How a nanobody sits on a carboxymuconolactone decarboxylase family protein

The target is a carboxymuconolactone decarboxylase family protein from Actinomycetes. All structures and outcomes here are computed predictions rather than measurements.

Target sequence: MWHDKPVAKAVFGFERKVATWKALDPHLKTYAEMASAGAIGCSWCLDFGYFLAHTNGLDEAKVREVPRWRESEVFTDLERDVMAYAEAMTASPPEVTDEMVASLDGRLGHAAVVELTMVVAVENQRSRFNAAMGLASQGYSDVCELPLAVPSGTAGTILG

Starting nanobody: QVQLVESGGGLVQAGGSLRLSCAASGFTSDVWRMEWYRQAPGKEREGVASIYSNGHGTRYADSVKGRFTISRDNAKNTVYLQMNSLKPEDTAVYYCNVNEGLFGVLYGSYWGQGTQVTVSA

Modelled complex:
Amino acid sequence: MWHDKPVAKAVFGFERKVATWKALDPHLKTYAEMASAGAIGCSWCLDFGYFLAHTNGLDEAKVREVPRWRESEVFTDLERDVMAYAEAMTASPPEVTDEMVASLDGRLGHAAVVELTMVVAVENQRSRFNAAMGLASQGYSDVCELPLAVPSGTAGTILG
Amino acid sequence: QVQLVESGGGLVQAGGSLRLSCAASGFTSDVWRMEWYRQAPGKEREGVASIYSNGHGTRYADSVKGRFTISRDNAKNTVYLQMNSLKPEDTAVYYCNVNEGLFGVLYGSYWGQGTQVTVSA
Repeated sequence: MWHDKPVAKAVFGFERKVATWKALDPHLKTYAEMASAGAIGCSWCLDFGYFLAHTNGLDEAKVREVPRWRESEVFTDLERDVMAYAEAMTASPPEVTDEMVASLDGRLGHAAVVELTMVVAVENQRSRFNAAMGLASQGYSDVCELPLAVPSGTAGTILG
Repeated sequence: QVQLVESGGGLVQAGGSLRLSCAASGFTSDVWRMEWYRQAPGKEREGVASIYSNGHGTRYADSVKGRFTISRDNAKNTVYLQMNSLKPEDTAVYYCNVNEGLFGVLYGSYWGQGTQVTVSA
């Protein structure tokens, strides 16, 4: 991407617009993004998410629990449902149900659900790109201290 | 062009100290994370220490906690590793890693050529 100016320009242009979206609560946005990154296995993406959450004054102790959100007691039911939605969207094949969407729509409103859905899709793009290009160029993003959301037996081979 | 210039390696007796430096230049976006890694002969490369650009999030491998200190000078775009109470087990090539990124997109992760640290018994 960064050795191809047209791709870099398009991606960063889009990301500037994504940064202006305000219908979704920034805490929910952060949890959804990090749950998606963890499910994909992009440790670099998790660490960057943690850096931004810390920089933006989000609750650090709570953000650290996102990789284990199913076992953690610090999240509200809404926060858990948002992370479950993010993981369902990220699954292959996707596991989103009409019931999940209807429930989130009733609790967040239509605009916030649209933003949530697009933010998770954008994080899939980021995380898949970064993992593929990072594995080819670095092999070290997987040394991040934050645990991945997936079971330990399914972690990818550590390269390099 | 991104350039990383590592310095401060050398031969030192056990119990001694060294200070590694990595000066970074040529970035087009924000450097958000700087790290030190090391690789001993026949072993896999391992993380040693990490620091965020905002001064938070210092992290250390268990094997170096209390002995090594990572710091950075944002005005000089330089990261340091102060290594005290060195042990023969710390013998390795030490690599600087600098992470540049915007909006959570991997923009670049860059590696120095490495500097040798040798700790004699």

Numbering runs sequentially along each chain, not by an antibody scheme. In the starting design, the binder's Trp32 in CDR1 and Tyr52 in CDR2 lie against a target helix carrying Trp44, Asp47, Phe48, Tyr50 and Phe51. Binder Arg33 and Arg59 form salt bridges with that aspartate. CDR3 rests its side chains on target Trp2, Phe12, Glu15 and Arg16, while its backbone hydrogen-bonds to target Trp2, Arg126 and Asn130. Each mutant is built on and compared with the baseline, the best design so far.

Mutant 1. Binder Asn99 goes to Tyr and Tyr107 to Phe, both in CDR3. Asn99 hydrogen-bonds to target Trp44; Tyr107 lies against target Trp2 and Phe12, with a backbone hydrogen bond to Trp2. The mutant ranks lower and is dropped. No reliable pose emerges, so crowding at 99 and the lost hydroxyl at 107 are both possible causes.

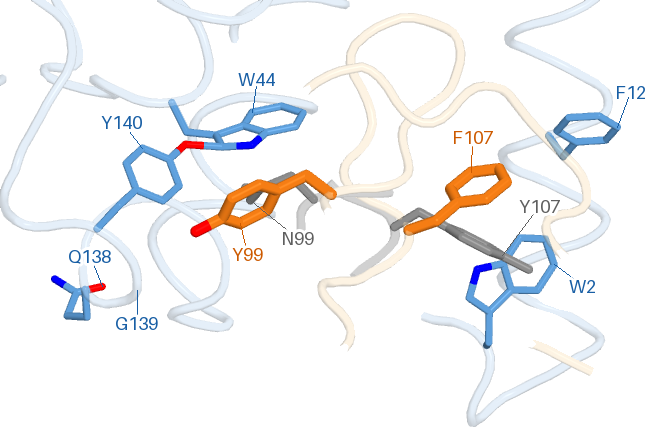
Asn99 to Tyr and Tyr107 to Phe, with old side chains gray, new ones orange, and target residues including Trp2, Phe12 and Trp44 blue. These views use one predicted model apiece and draw its polar contacts as dashes; the text goes by what most predictions agree on, which may be fewer bonds.

Mutant 2. The CDR3 swaps are Gly104 to Ser and Ser109 to Asp. The glycine's backbone hydrogen-bonds to target Asn130, and the serine touches and hydrogen-bonds to target Gln138. The pair is computed to be strongly unfavorable and is discarded. Its placement is uncertain. Glycine allows tight fits and backbone angles that other residues resist, which this loop may need.

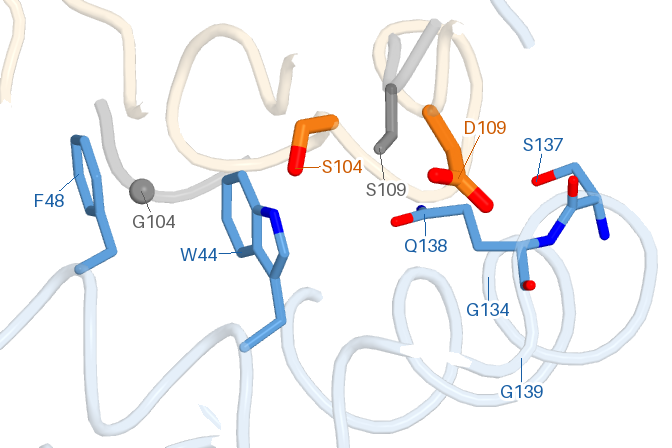
Gly104 to Ser and Ser109 to Asp, overlaid on the baseline pose with target Trp44, Phe48 and Gln138.

Mutant 3. Binder Gly104 goes to Tyr and Ser109 to Gly, altering the same partners of target Asn130 and Gln138. This is expected to hurt, so the baseline stands. The new contacts cannot be assigned reliably. A ring may not fit at 104, and glycine at 109 has no hydroxyl to offer.

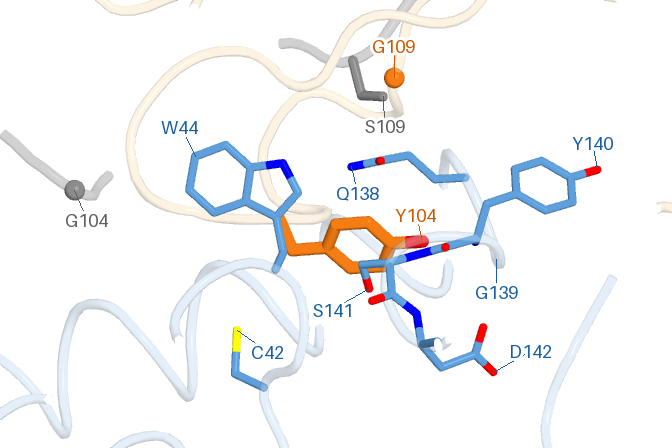
Gly104 to Tyr and Ser109 to Gly, overlaid on the baseline pose with target Trp44, Gln138 and Tyr140.

Mutant 4. Asn54 to Asp in CDR2 accompanies Ser109 to Gly in CDR3. Asn54 rests on target Phe51 and hydrogen-bonds to target Thr55, while Ser109 engages target Gln138. The mutant is predicted to bind more weakly and is set aside, with no dependable pose. Every mutant lacking Ser109 has ranked lower, hinting that its hydrogen bond matters, though none isolates it.

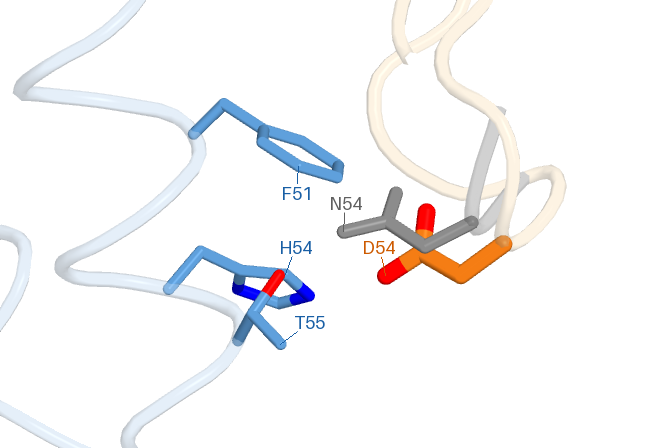
Asn54 to Asp beside target Phe51, His54 and Thr55.

Mutant 5. Binder Tyr52 goes to Phe and Tyr107 to Leu. Tyr52 touches target Asp47, Tyr50 and Phe51, hydrogen-bonding to the aspartate's side chain and backbone; Tyr107 contacts target Trp2 and Phe12. The pair is predicted to be harmless but no better, and is not kept. In a shifted pose, Phe52 touches target Asp47 and Phe51 without hydrogen bonds, and Leu107 retains only target Phe12. Binder Trp32 loses target Trp44, Asp47 and Phe48. Possibly in compensation, binder Val31 gains target Phe48 and Phe51, and binder Asn99 settles against target Trp44.

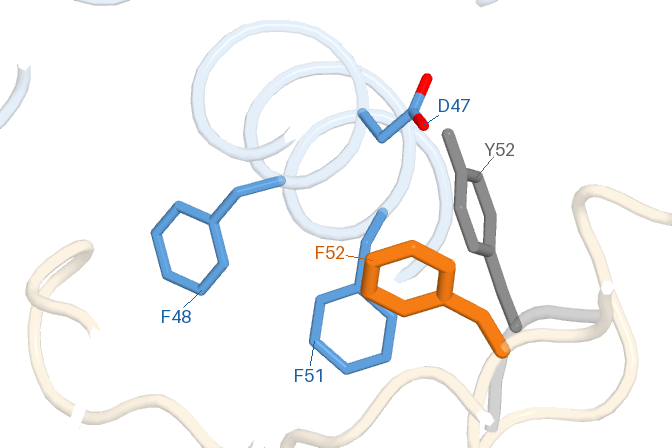
Tyr52 to Phe with target Asp47, Phe48 and Phe51, the old binder overlaid on the new pose.

Mutant 6. In CDR3, Phe103 goes to Met and Gly108 to Glu. Phe103 lies along target Glu15 and Arg16, its backbone hydrogen-bonded to target Arg126; Gly108 grazes target Trp2. The result ranks lower, leaving the baseline in place. Without a trustworthy pose, either losing a flat ring or adding a charged side chain could be responsible.

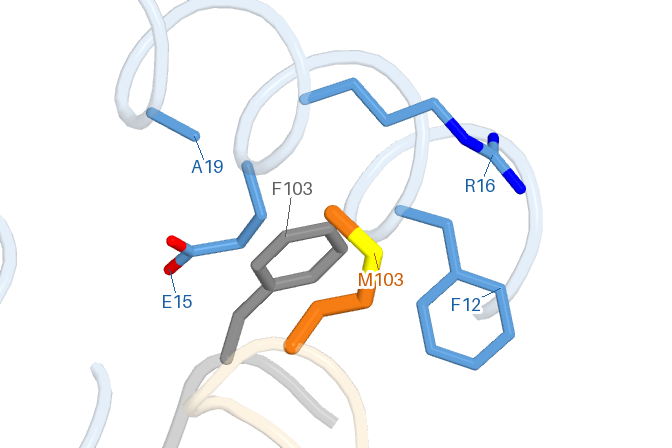
Phe103 to Met near target Phe12, Glu15, Arg16 and Ala19.

Mutant 7. Binder Leu106 goes to Ser and Tyr107 to Val. Leu106 touches target Trp44 and Asn130, with backbone hydrogen bonds to target Trp2 and Asn130; Tyr107 contacts target Trp2 and Phe12. This mutant is predicted to bind more tightly and becomes the baseline. The pose shifts: Ser106 meets target Met1, Trp44 and Leu135 and keeps the backbone bond to Trp2, while Val107 touches target Phe12. Smaller side chains may let the loop settle better, though neither swap can take sole credit.

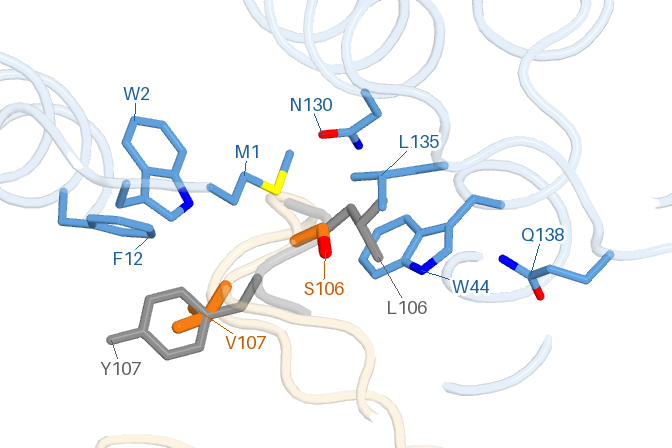
Leu106 to Ser and Tyr107 to Val among target Met1, Trp2, Phe12, Trp44, Asn130 and Leu135.

Mutant 8. The CDR3 swaps are Leu102 to Met and Gly104 to Pro. Leu102 sits against target Phe12, and Gly104 has its backbone bond to target Asn130. Together they are expected to hurt badly, and neither is kept. The binder cannot be placed with confidence. Proline restricts the backbone and lacks an amide hydrogen, so it may distort the loop.

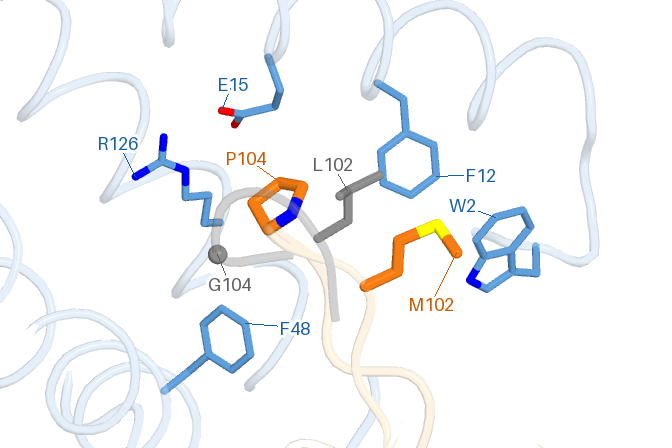
Leu102 to Met and Gly104 to Pro with target Trp2, Phe12, Glu15 and Arg126.

Mutant 9. Binder Tyr52 goes to Phe and Asn99 to Ser. In this baseline, Tyr52 hydrogen-bonds to target Asp47 and touches it along with target Tyr50, Phe51 and His54; Asn99 only brushes target Trp44. The mutant ranks about level, so the baseline stays. Phe52 loses the aspartate but keeps the three rings, and Ser99 remains marginal. The ring at 52 may therefore matter more than its hydroxyl.

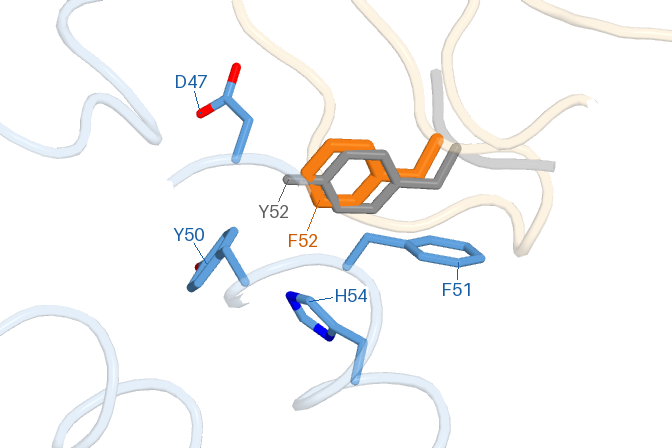
Tyr52 to Phe beside target Asp47, Tyr50, Phe51 and His54.

Mutant 10. Ser53 to Ile in CDR2 comes with Phe103 to Tyr in CDR3. Ser53 hardly reaches target Phe51, whereas Phe103 covers target Glu15, Arg16 and Ala19 and bonds through its backbone to target Arg126. The combination is predicted to be very harmful and is dropped. No reliable pose shows why, but a buried hydroxyl at 103 or extra bulk at 53 could be costly.

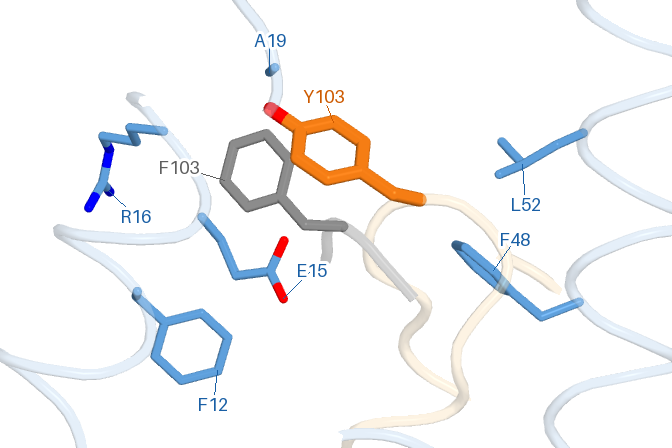
Phe103 to Tyr, overlaid on the baseline pose with target Phe12, Glu15, Arg16 and Ala19.

Mutant 11. Binder Leu102 goes to Pro and Gly104 to Arg, replacing residues that contact target Phe12 and Asn130, respectively. The mutant ranks far lower and is discarded. Its contacts are uncertain. The result fits a need for glycine at 104, although proline at 102 could also bend the loop.

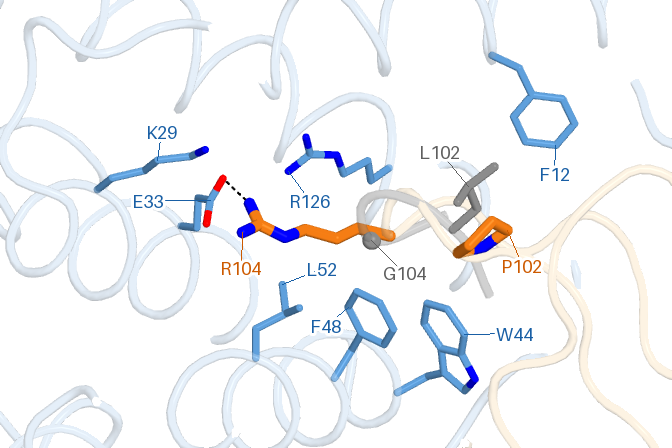
Leu102 to Pro and Gly104 to Arg with target Phe12, Glu33, Trp44, Phe48 and Arg126.

Mutant 12. In CDR3, Asn99 goes to Asp and Leu102 to Ile. Asn99 skims target Trp44, and Leu102 leans on target Phe12. The pair is computed to be favorable, and both swaps join the baseline. The pose shifts, yet Asp99 and Ile102 make much the same contacts as their predecessors, so contacts do not explain the gain.

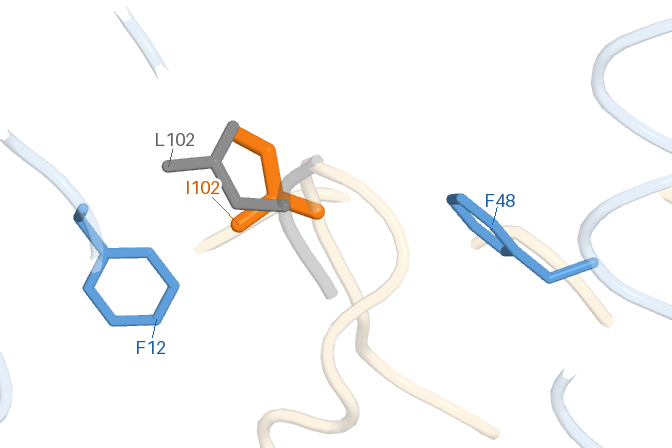
Leu102 to Ile near target Phe12 and Phe48.

Mutant 13. Binder Gly101 goes to Phe and Ser106 to Tyr. Gly101 lightly touches target Trp44 and Phe48; Ser106 rests on Trp44 and has a backbone bond to target Trp2. Weaker binding is predicted, and the baseline holds. In a shifted pose, Phe101 presses against target Trp44 and Phe48. Tyr106 meets target Trp44, Asn130, Met133 and Gly134, hydrogen-bonding to target Ser137 and, by its backbone, to Asn130. Binder Val105 also gains target Phe129. However, the bond from 106 to target Trp2 disappears and binder Trp32 loses target Trp44, suggesting that the added bulk displaces more useful contacts.

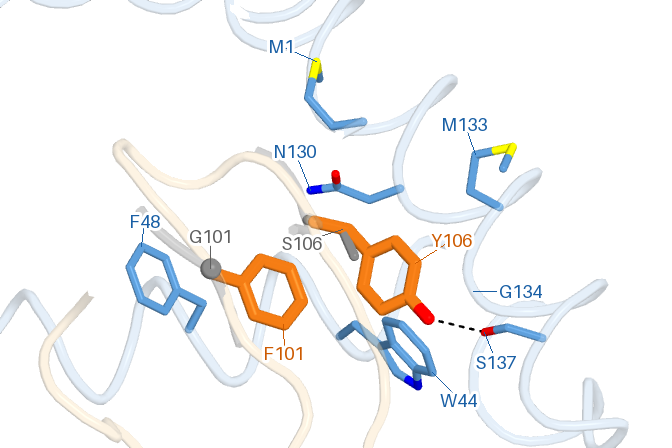
Gly101 to Phe and Ser106 to Tyr among target Trp44, Phe48, Asn130, Met133 and Ser137.

Mutant 14. The binder swaps are Asn54 to Arg and Ser106 to Tyr. Asn54 contacts target Phe51 and Thr55, and Ser106 contacts target Trp2 and Trp44. Computed to be highly unfavorable, the pair is not kept. There is no dependable pose; tyrosine may again be too large at 106, and the long, positive arginine may add to the cost.

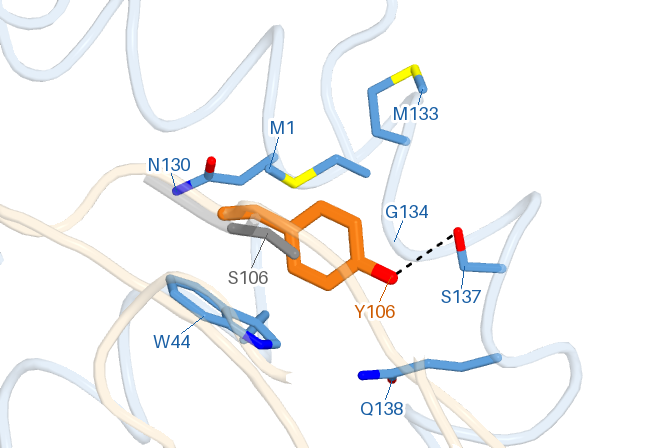
Ser106 to Tyr with target Met1, Trp44, Asn130, Met133 and Ser137.

Mutant 15. Val48 to Leu in the binder's framework accompanies Asn54 to Asp in CDR2. Val48 just reaches target Val143; Asn54 rests on target Phe51 and hydrogen-bonds to target Thr55. The mutant ranks higher and becomes the baseline. After a shift in pose, Leu48 grazes target Cys144, and Asp54 only brushes target Phe51, His54 and Thr55. These light contacts do not account for the gain. Asp54 also appears in the lower-ranked mutant 4, so the partner swap or background seems to matter.

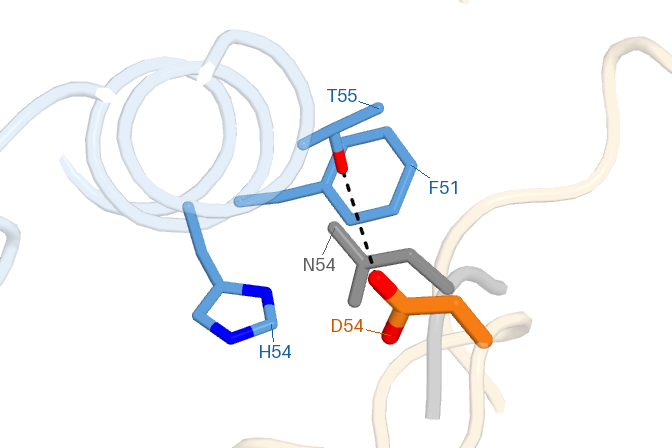
Asn54 to Asp near target Phe51, His54 and Thr55.

The best design is mutant 15, which carries Val48 to Leu, Asn54 to Asp, Asn99 to Asp, Leu102 to Ile, Leu106 to Ser and Tyr107 to Val. It ranks far above the start, and its interface is predicted with moderate confidence.

Final nanobody: QVQLVESGGGLVQAGGSLRLSCAASGFTSDVWRMEWYRQAPGKEREGLASIYSDGHGTRYADSVKGRFTISRDNAKNTVYLQMNSLKPEDTAVYYCNVDEGIFGVSVGSYWGQGTQVTVSA

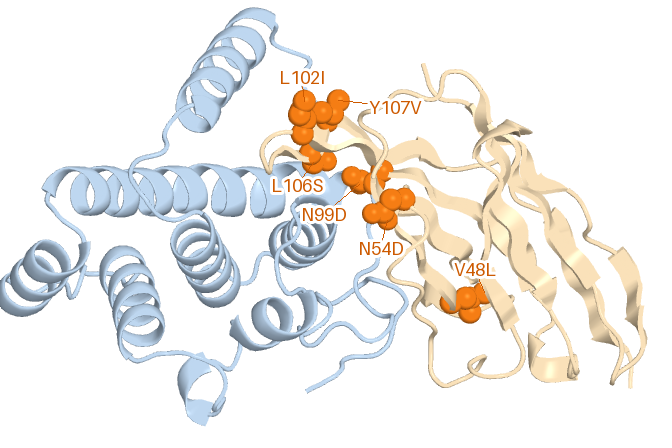
The whole final complex, with the target pale blue, the binder pale orange and side chains that differ from the start as orange spheres.

Against the target helix spanning Trp44 to His54, the predictions favor aromatic packing with positive charge nearby. Binder Trp32 and Tyr52 supply the rings, with Phe apparently tolerated at 52. Binder Arg33 and Arg59 pair with target Asp47, and binder His56 hydrogen-bonds to target His54, though these three and Trp32 are never varied. A compact polar residue seems to suit binder position 99, where Asp touches and hydrogen-bonds to target Trp44 in the final model.

Further along CDR3, the predictions favor Ile102, Val105 and Val107 as branched hydrophobic residues near target Phe12, and Phe103 across target Glu15, Arg16 and Ala19. They also favor Gly104 and a small residue such as Ser at 106, whose backbones bond to target Asn130 and Trp2, respectively. They argue against replacing binder Phe103, Gly104 or Ser109, and against large rings at 99, 101 or 106, even where these add contacts. Because every swap comes paired with another, each single-position preference remains an inference.